The starting design is a 125-residue nanobody (VHH) that sits against helices and the N-terminal loop of its target, a histidine-containing phosphotransfer (HPt) domain protein from Rhizorhapis. All structures and binding effects described here are computed predictions, not laboratory measurements.

Target: MIKLDWERALENVDGSEDLLLELAKVFIESSPDMMQQAREAINSGDAGALHRAAHNIKGSARIFAVGDAVDEAMRLEVMGAEGDLRDAEECFAALDKTVAQLTAVLKELIGQAGAGEKKKL

Starting design: QVQLQESGGGLVQAGGSLRLSCAASGRTSSIIFMGWFRQAPGKEREFVATINRLSGSTYYTDSVKGRFTISRDNAKNTVYLQMNSLKPDDTAVYYCAAAHIYSGIVSAAEEYNYWGQGTQVTVSS

Backbone model:
Amino acid sequence: MIKLDWERALENVDGSEDLLLELAKVFIESSPDMMQQAREAINSGDAGALHRAAHNIKGSARIFAVGDAVDEAMRLEVMGAEGDLRDAEECFAALDKTVAQLTAVLKELIGQAGAGEKKKL
Amino acid sequence: QVQLQESGGGLVQAGGSLRLSCAASGRTSSIIFMGWFRQAPGKEREFVATINRLSGSTYYTDSVKGRFTISRDNAKNTVYLQMNSLKPDDTAVYYCAAAHIYSGIVSAAEEYNYWGQGTQVTVSS
Repeated sequence: MIKLDWERALENVDGSEDLLLELAKVFIESSPDMMQQAREAINSGDAGALHRAAHNIKGSARIFAVGDAVDEAMRLEVMGAEGDLRDAEECFAALDKTVAQLTAVLKELIGQAGAGEKKKL
Repeated sequence: QVQLQESGGGLVQAGGSLRLSCAASGRTSSIIFMGWFRQAPGKEREFVATINRLSGSTYYTDSVKGRFTISRDNAKNTVYLQMNSLKPDDTAVYYCAAAHIYSGIVSAAEEYNYWGQGTQVTVSS
């Protein structure tokens, strides 16, 4: 299970909590499409598309200081840049797992709770 | 980087109420959970309650549900534990704790990065 370090993530946005929360919402909403783009690039053997999709995933994950996601996305990015997709499926599977964990942690942290559960301040 | 200061402990008769406060200072925007653990003599420190600073979601150990309420004041970086219907078994040192890391577990003491010095709560018969 990944560990989200909110302090390090805040440093990546110069301490702007409002920006970090917005980026967390964007990641939750957009990560399925980013992963689908990488999947489609692998299935079609389109190295340029894989390079671009992996670059976007890497940048998004870097905001949250999730080293495993950054490393896995960077490996896919290099595969796309070099045009060597022989290990892309295995690397994608690892990244997909890590992105799903990050999404789950972000959802829990920023409040995916049902209506009426906010309390109490 | 974060300092926690508890207050509000004391001696109370069974059935009574107390309100604990914990004020955070330092880099408080990095905190995601603030809450309470307690330790009775001869026992391990146990989870009592915590609140998610971002969403406002609250979590309680079973033995305090319905009797204790955790809340926060965003402007003061302070959390409160309202303790009603107190029992002798609630007697313990209560520690405020805060976390800047989240792994999906809110009740494990090792998940909390910052700790207060503790405040004694004694519930007499």

Numbering is sequential along each chain rather than by an antibody scheme. In CDR1, Arg27 forms a salt bridge with the target's Glu7, Ser30 lies against the same residue, and Ile32 rests on the target's Trp6 and Leu109. CDR2 reaches that hydrophobic pair through Leu54, while its Asn52, Arg53 and Tyr59 make polar contacts with the target. CDR3 follows the target's N-terminal stretch, with His100 and Tyr102 pairing backbone to backbone with target Trp6 and Leu4, respectively. Each step changes the best binder so far, called the parent.

Versus the parent, Asn52Leu is predicted to bind far worse. This CDR2 asparagine hydrogen-bonds to the backbone of the target's Leu109, which a leucine side chain cannot do. The binder adopts a different pose, with Leu52 against target Leu19 and Glu22, suggesting that the bond helps fix its orientation.

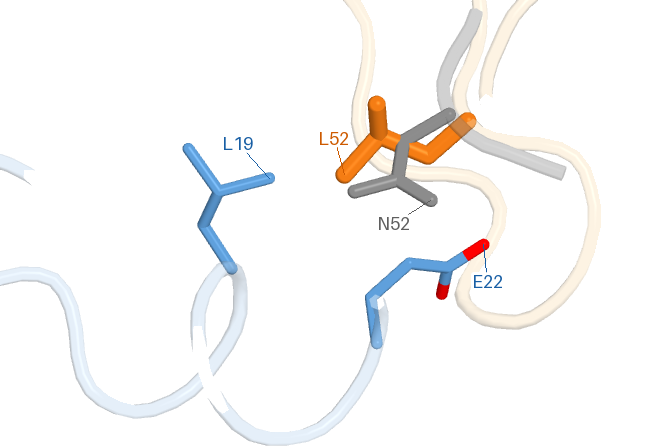
Asn52Leu near target Leu19 and Glu22, with the old binder laid onto the new pose, the old side chain gray, the new one orange and target residues blue. Dashes in these pictures mark polar contacts in a single prediction; the discussion ignores those that don't recur across predictions.

The binder carrying Ser55Leu shows a loss of predicted affinity. Ser55 in CDR2 only grazes the target's Leu109, Ile110, Gly111 and Lys118, whereas leucine settles against Ile110 and Gly111. The added packing does not explain the loss, and the starting design remains the parent.

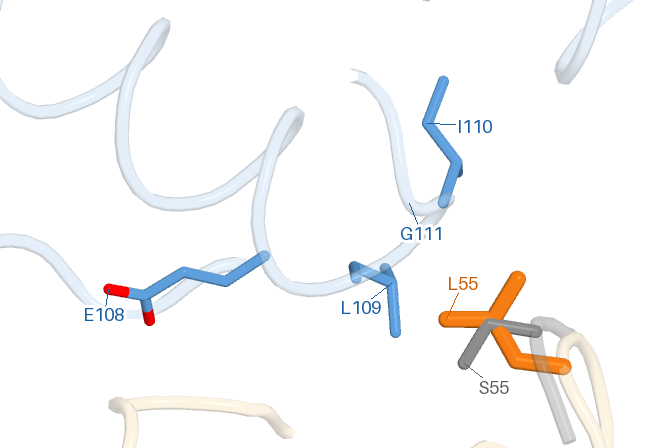
Ser55Leu with target Glu108, Leu109, Ile110 and Gly111.

The Leu54Arg variant is predicted to bind much less tightly than the parent. Leu54 in CDR2 covers the target's Trp6 and Leu109, and with arginine there the binder has no reliable pose. A charged side chain is probably a poor partner for this nonpolar patch.

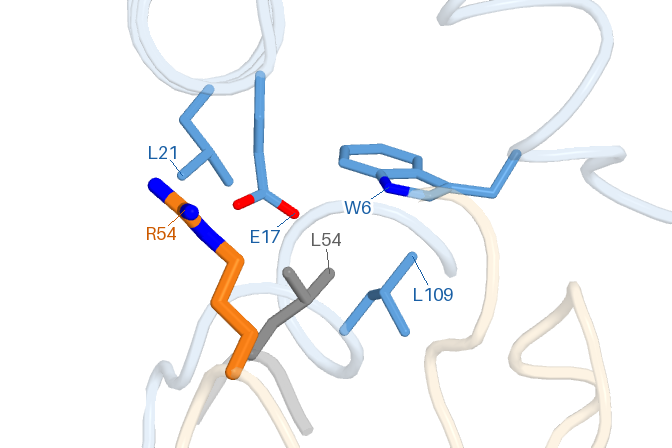
Leu54Arg overlaid on the parent's pose, with target Trp6, Glu17, Leu21 and Leu109.

The binder with Tyr102Met falls far short of the parent in modelled binding. Besides its backbone pairing, this CDR3 tyrosine lays its ring against the target's Val105, Glu108 and Leu109. The variant cannot be placed with confidence, which suggests that a flexible hydrophobic chain is no substitute for the flat ring.

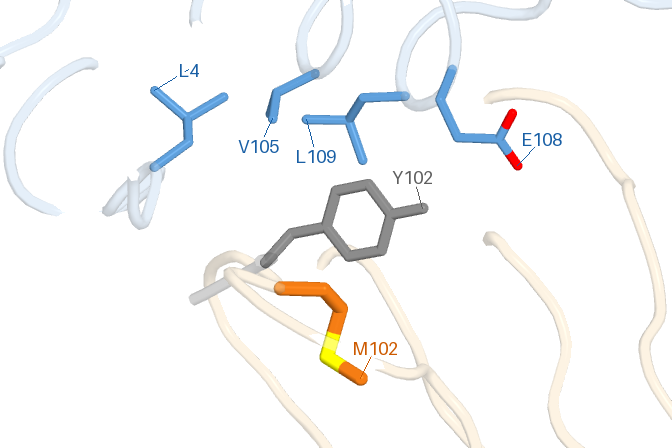
Tyr102Met overlaid on the parent's pose, with target Leu4, Val105, Glu108 and Leu109.

Given Ser30Thr+Tyr114Asn, predicted binding drops steeply. Ser30 in CDR1 lies against the target's Glu7, which Tyr114 in CDR3 only brushes. One change adds a branch and the other removes a ring, but the pose becomes uncertain and their effects cannot be separated.

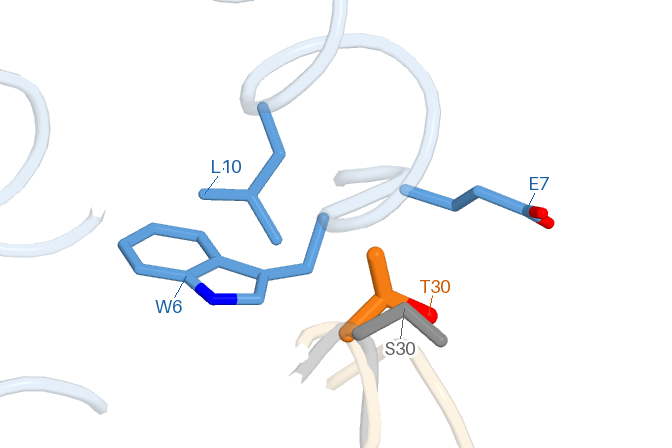
Ser30Thr overlaid on the parent's pose, with target Trp6, Glu7 and Leu10.

The next step evaluates Ile101Thr+Glu111Asp, and the result is a tighter predicted binder. Both positions are in CDR3. Threonine keeps isoleucine's contacts with the target's Lys3 and Asp5 while offering these charged neighbors a more polar surface. Asp111 forms a salt bridge with Lys3, which the longer glutamate hardly reached. Either change could contribute, and both are carried into the new parent.

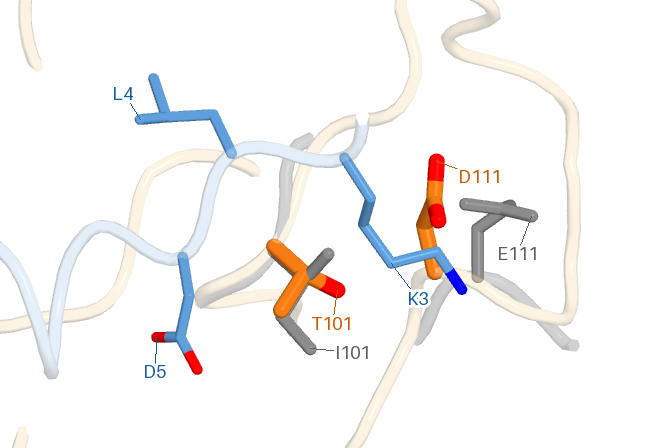
Ile101Thr+Glu111Asp with target Lys3, Leu4 and Asp5.

Against this parent, Tyr102Ser+Ser107Ala is expected to bind far worse. Tyr102 now hydrogen-bonds to the target's Glu108 as well as packing on it and Val105, and Ser107, also in CDR3, touches the target's terminal Leu121. No dependable pose emerges. Losing the ring is a plausible cause, although the alanine may share responsibility.

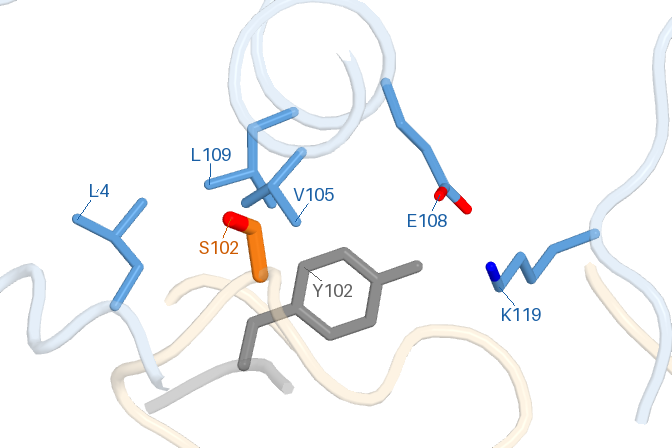
Tyr102Ser overlaid on the parent's pose, with target Leu4, Val105, Glu108 and Leu109.

Tried on the current parent, Asn52Leu shows a large loss of computed affinity. The hydrogen bond to the backbone of target Leu109 is again forfeited, and this time no pose is convincing. The same result in two backgrounds strengthens the inference that this position needs a polar side chain.

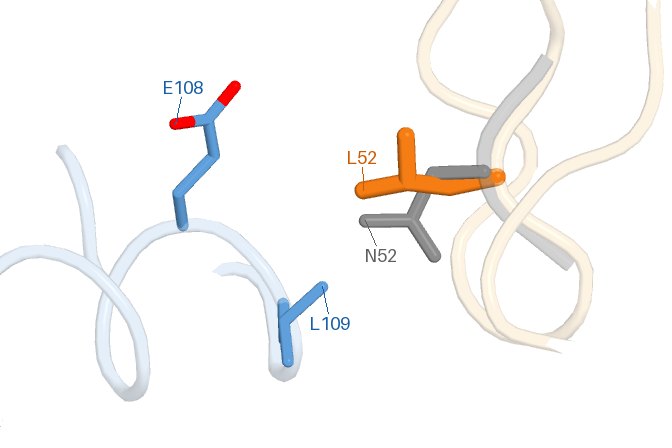
Asn52Leu overlaid on the parent's pose, with target Glu108 and Leu109.

The Ile32Leu variant is predicted to bind more tightly than the parent. Both residues pack from CDR1 onto the target's Trp6 and Leu109, so the contacts alone do not explain the gain. Leucine has the same volume but branches farther from the backbone, and may fit this surface more comfortably. The variant becomes the parent.

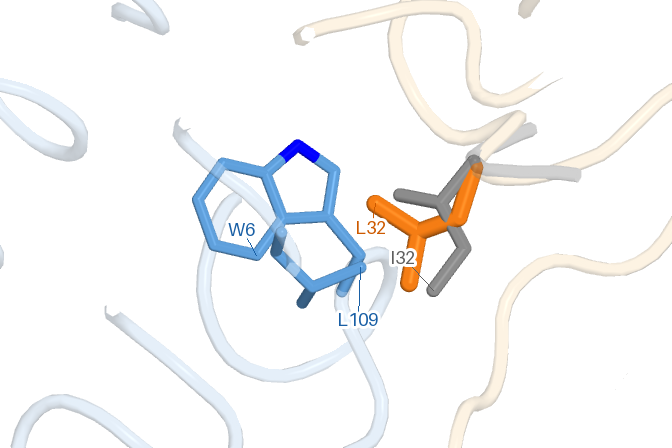
Ile32Leu with target Trp6 and Leu109.

The binder with Leu32Tyr+Tyr114Phe greatly underperforms the parent in predicted binding. One change puts a bulky phenol where leucine meets the target's Trp6 and Leu109, and the other removes a hydroxyl from a residue that skims target Glu7. The pose is unresolved. Crowding at position 32 is a reasonable suspicion, but this pair cannot establish it.

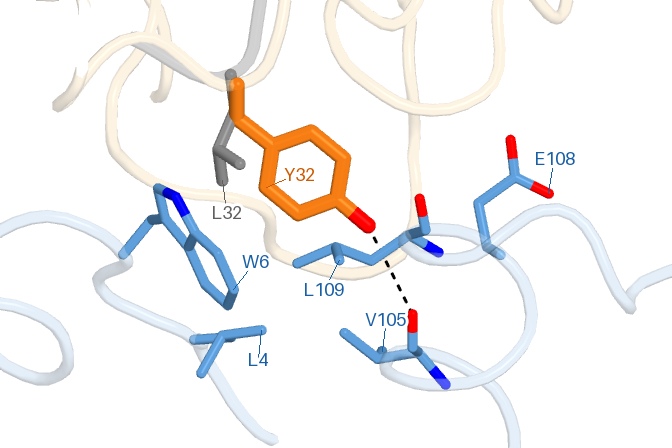
Leu32Tyr with target Leu4, Trp6, Val105, Glu108 and Leu109.

With Tyr102Pro, modelled binding drops sharply. Proline lacks the ring that lies on the target's Val105, Glu108 and Leu109 and the hydroxyl that can bond to Glu108. It also has no backbone NH, which may upset the pairing with target Leu4. No trustworthy pose is found.

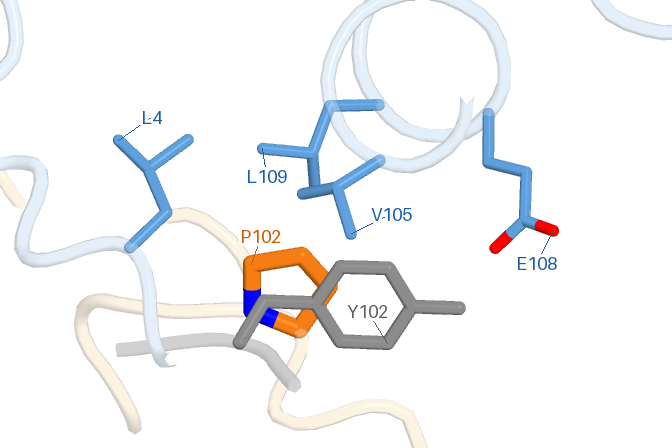
Tyr102Pro overlaid on the parent's pose, with target Leu4, Val105, Glu108 and Leu109.

Evaluating Tyr102Asn gives a much looser predicted binder than the parent. Asparagine has a normal backbone and can donate hydrogen bonds, yet the pose is again uncertain. What methionine, serine, proline and asparagine all lack is a broad aromatic face, so that is probably what the surface formed by target Val105, Glu108 and Leu109 requires.

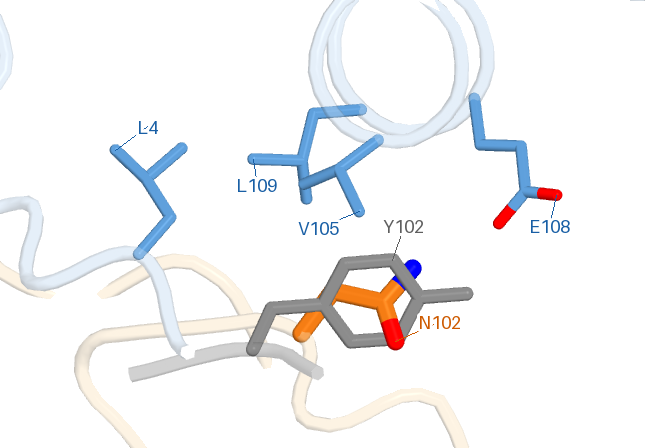
Tyr102Asn overlaid on the parent's pose, with target Leu4, Val105, Glu108 and Leu109.

Versus the parent, Thr101Ser+Asp111Tyr is computed to bind far worse. Serine removes a methyl group from the residue lying on the target's Lys3 and Asp5, and tyrosine replaces the charge that pairs with Lys3. The binder has no well-defined placement, and either loss could be responsible.

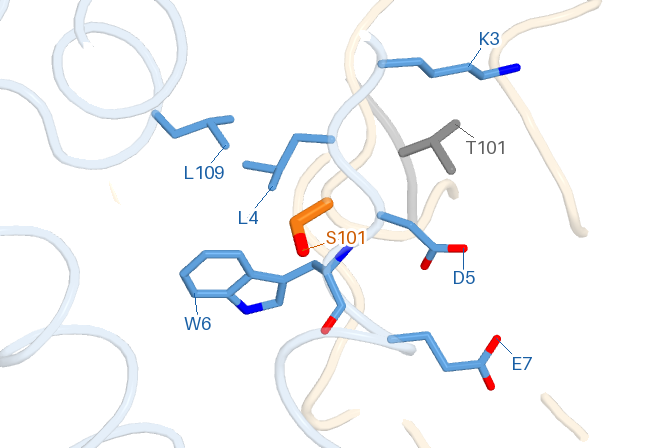
Thr101Ser overlaid on the parent's pose, with target Lys3, Leu4, Asp5 and Trp6.

The binder carrying Asp111Ser shows a loss of predicted affinity. The salt bridge to the target's Lys3 disappears, and serine finds no lasting contact. The binder's Tyr102 also loses its hydrogen bond to target Glu108. This single change suggests that aspartate helps in its own right, perhaps by steadying CDR3 against the target.

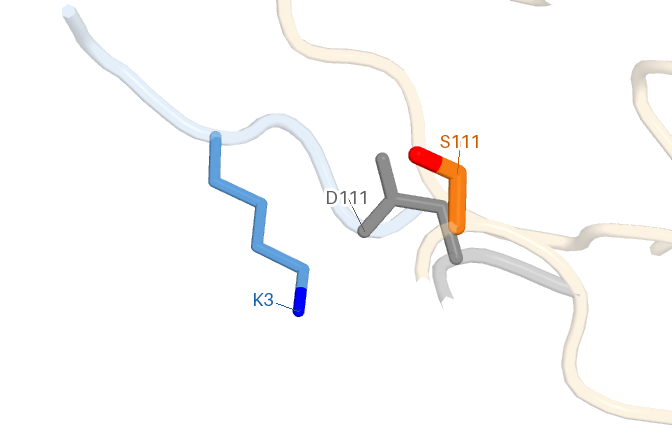
Asp111Ser with target Lys3.

The Leu32Phe+Arg53Asn variant is expected to bind much less tightly than the parent. Phe32 still meets the target's Trp6 and Leu109, but Asn53 in CDR2 gives up arginine's salt bridge to target Glu17. The binder's Asn52 gains a bond to the backbone of target Glu108, while its Phe33, Leu54 and Tyr102 lose, respectively, packing on target Leu109, packing on Leu21 and the hydrogen bond to Glu108. The disturbance is widespread, and this step alone cannot assign it to either change.

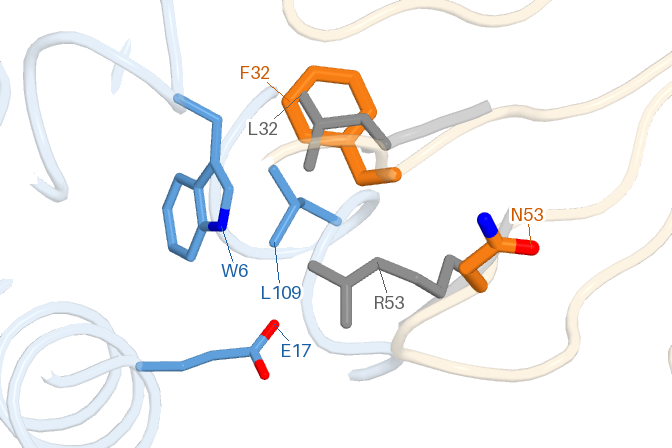
Leu32Phe+Arg53Asn with target Trp6, Glu17 and Leu109.

The binder with Leu32Thr+Gly104Leu trails the parent widely in modelled binding. Threonine offers less nonpolar surface to the target's Trp6 and Leu109, while leucine adds bulk at a CDR3 glycine that just reaches target Glu108. Either might account for the absence of a credible pose.

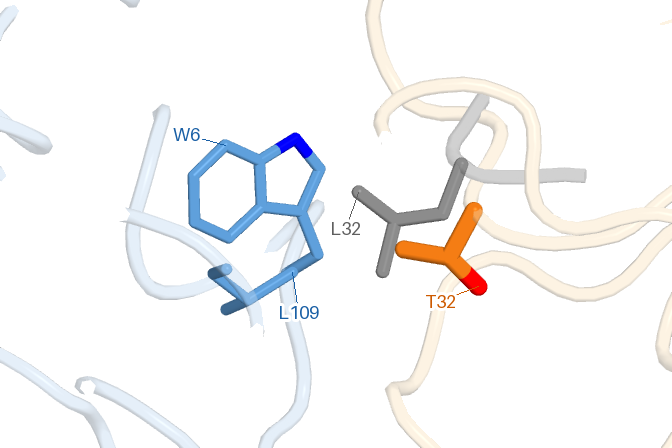
Leu32Thr with target Trp6 and Leu109.

Given Leu32Phe alone, predicted binding drops steeply. Phe32 keeps the target's Leu109 but loses Trp6. The binder's Phe33 slides from target Leu109 to Glu108, its Asn52 gains a bond to the Glu108 backbone, and its Tyr102 loses both the Glu108 hydrogen bond and the Leu109 packing. The ring appears too large for the site, displacing its neighbors. Since it causes a large loss by itself, the earlier pairing says little about Arg53Asn.

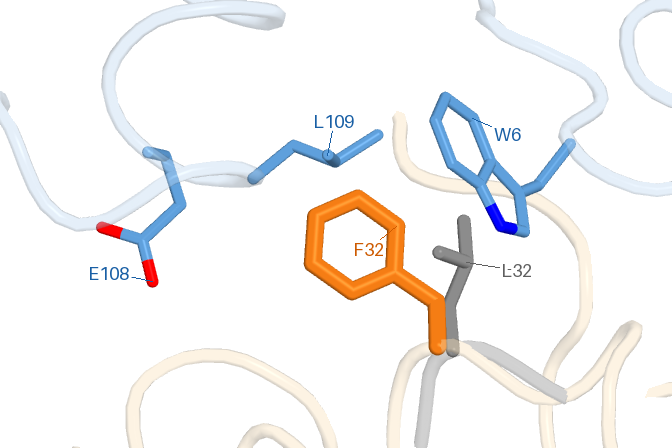
Leu32Phe with target Trp6, Glu108 and Leu109.

This step evaluates Ser30Ala+Tyr114Met, and the result is a far looser predicted binder. Ala30 still lies against the target's Glu7, while Met114 lacks even tyrosine's slight contact. Farther away, the binder's Asn52 loses its bond to target Leu109 and its Leu54 leaves target Leu21. The local contacts do not explain these distant losses, and neither change is isolated.

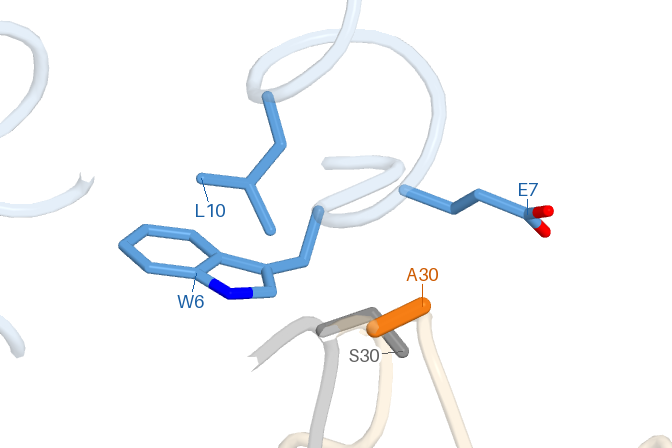
Ser30Ala with target Trp6, Glu7 and Leu10.

The best design overall carries Ile32Leu+Ile101Thr+Glu111Asp. It is predicted to bind far better than the starting design, with a confidently modelled interface.

Final design: QVQLQESGGGLVQAGGSLRLSCAASGRTSSILFMGWFRQAPGKEREFVATINRLSGSTYYTDSVKGRFTISRDNAKNTVYLQMNSLKPDDTAVYYCAAAHTYSGIVSAAEDYNYWGQGTQVTVSS

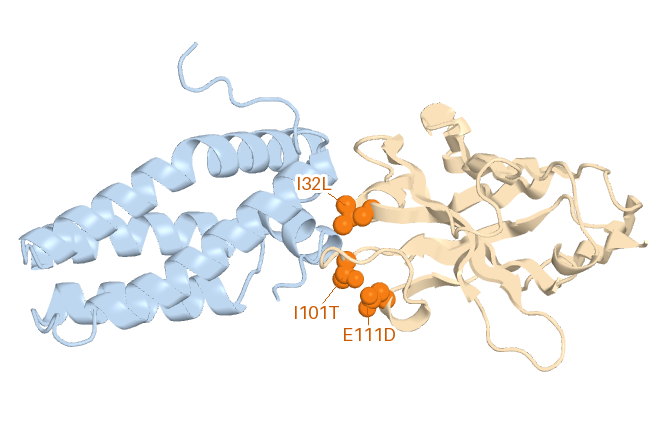
The whole final complex, with the target pale blue, the binder pale orange and the side chains that differ from the start as orange spheres.

For this target, the predictions favor a closely fitted hydrophobic center. The target's Trp6 and Leu109 are best covered by leucines at binder positions 32 and 54, with the binder's Phe33 also on Leu109. Binder position 102 calls for tyrosine, which packs on target Val105, Glu108 and Leu109, hydrogen-bonds to Glu108, and joins His100 in pairing with the target's N-terminal backbone. Around this center, the predictions favor asparagine at binder position 52 for the backbone of target Leu109, and aspartate at 111 for target Lys3. Threonine at 101 is part of the best design but is never tested alone, and the salt bridges from binder Arg27 and Arg53 to target Glu7 and Glu17 likewise persist without separate tests.

The predictions disfavor an aromatic ring at binder position 32, leucine at 52 or 55, arginine at 54, a nonaromatic residue at 102 and loss of the charge at 111. Binder Ser30, Gly104, Ser107 and Tyr114 are changed only in pairs that fare poorly, so keeping them is prudent, though their individual roles remain unknown.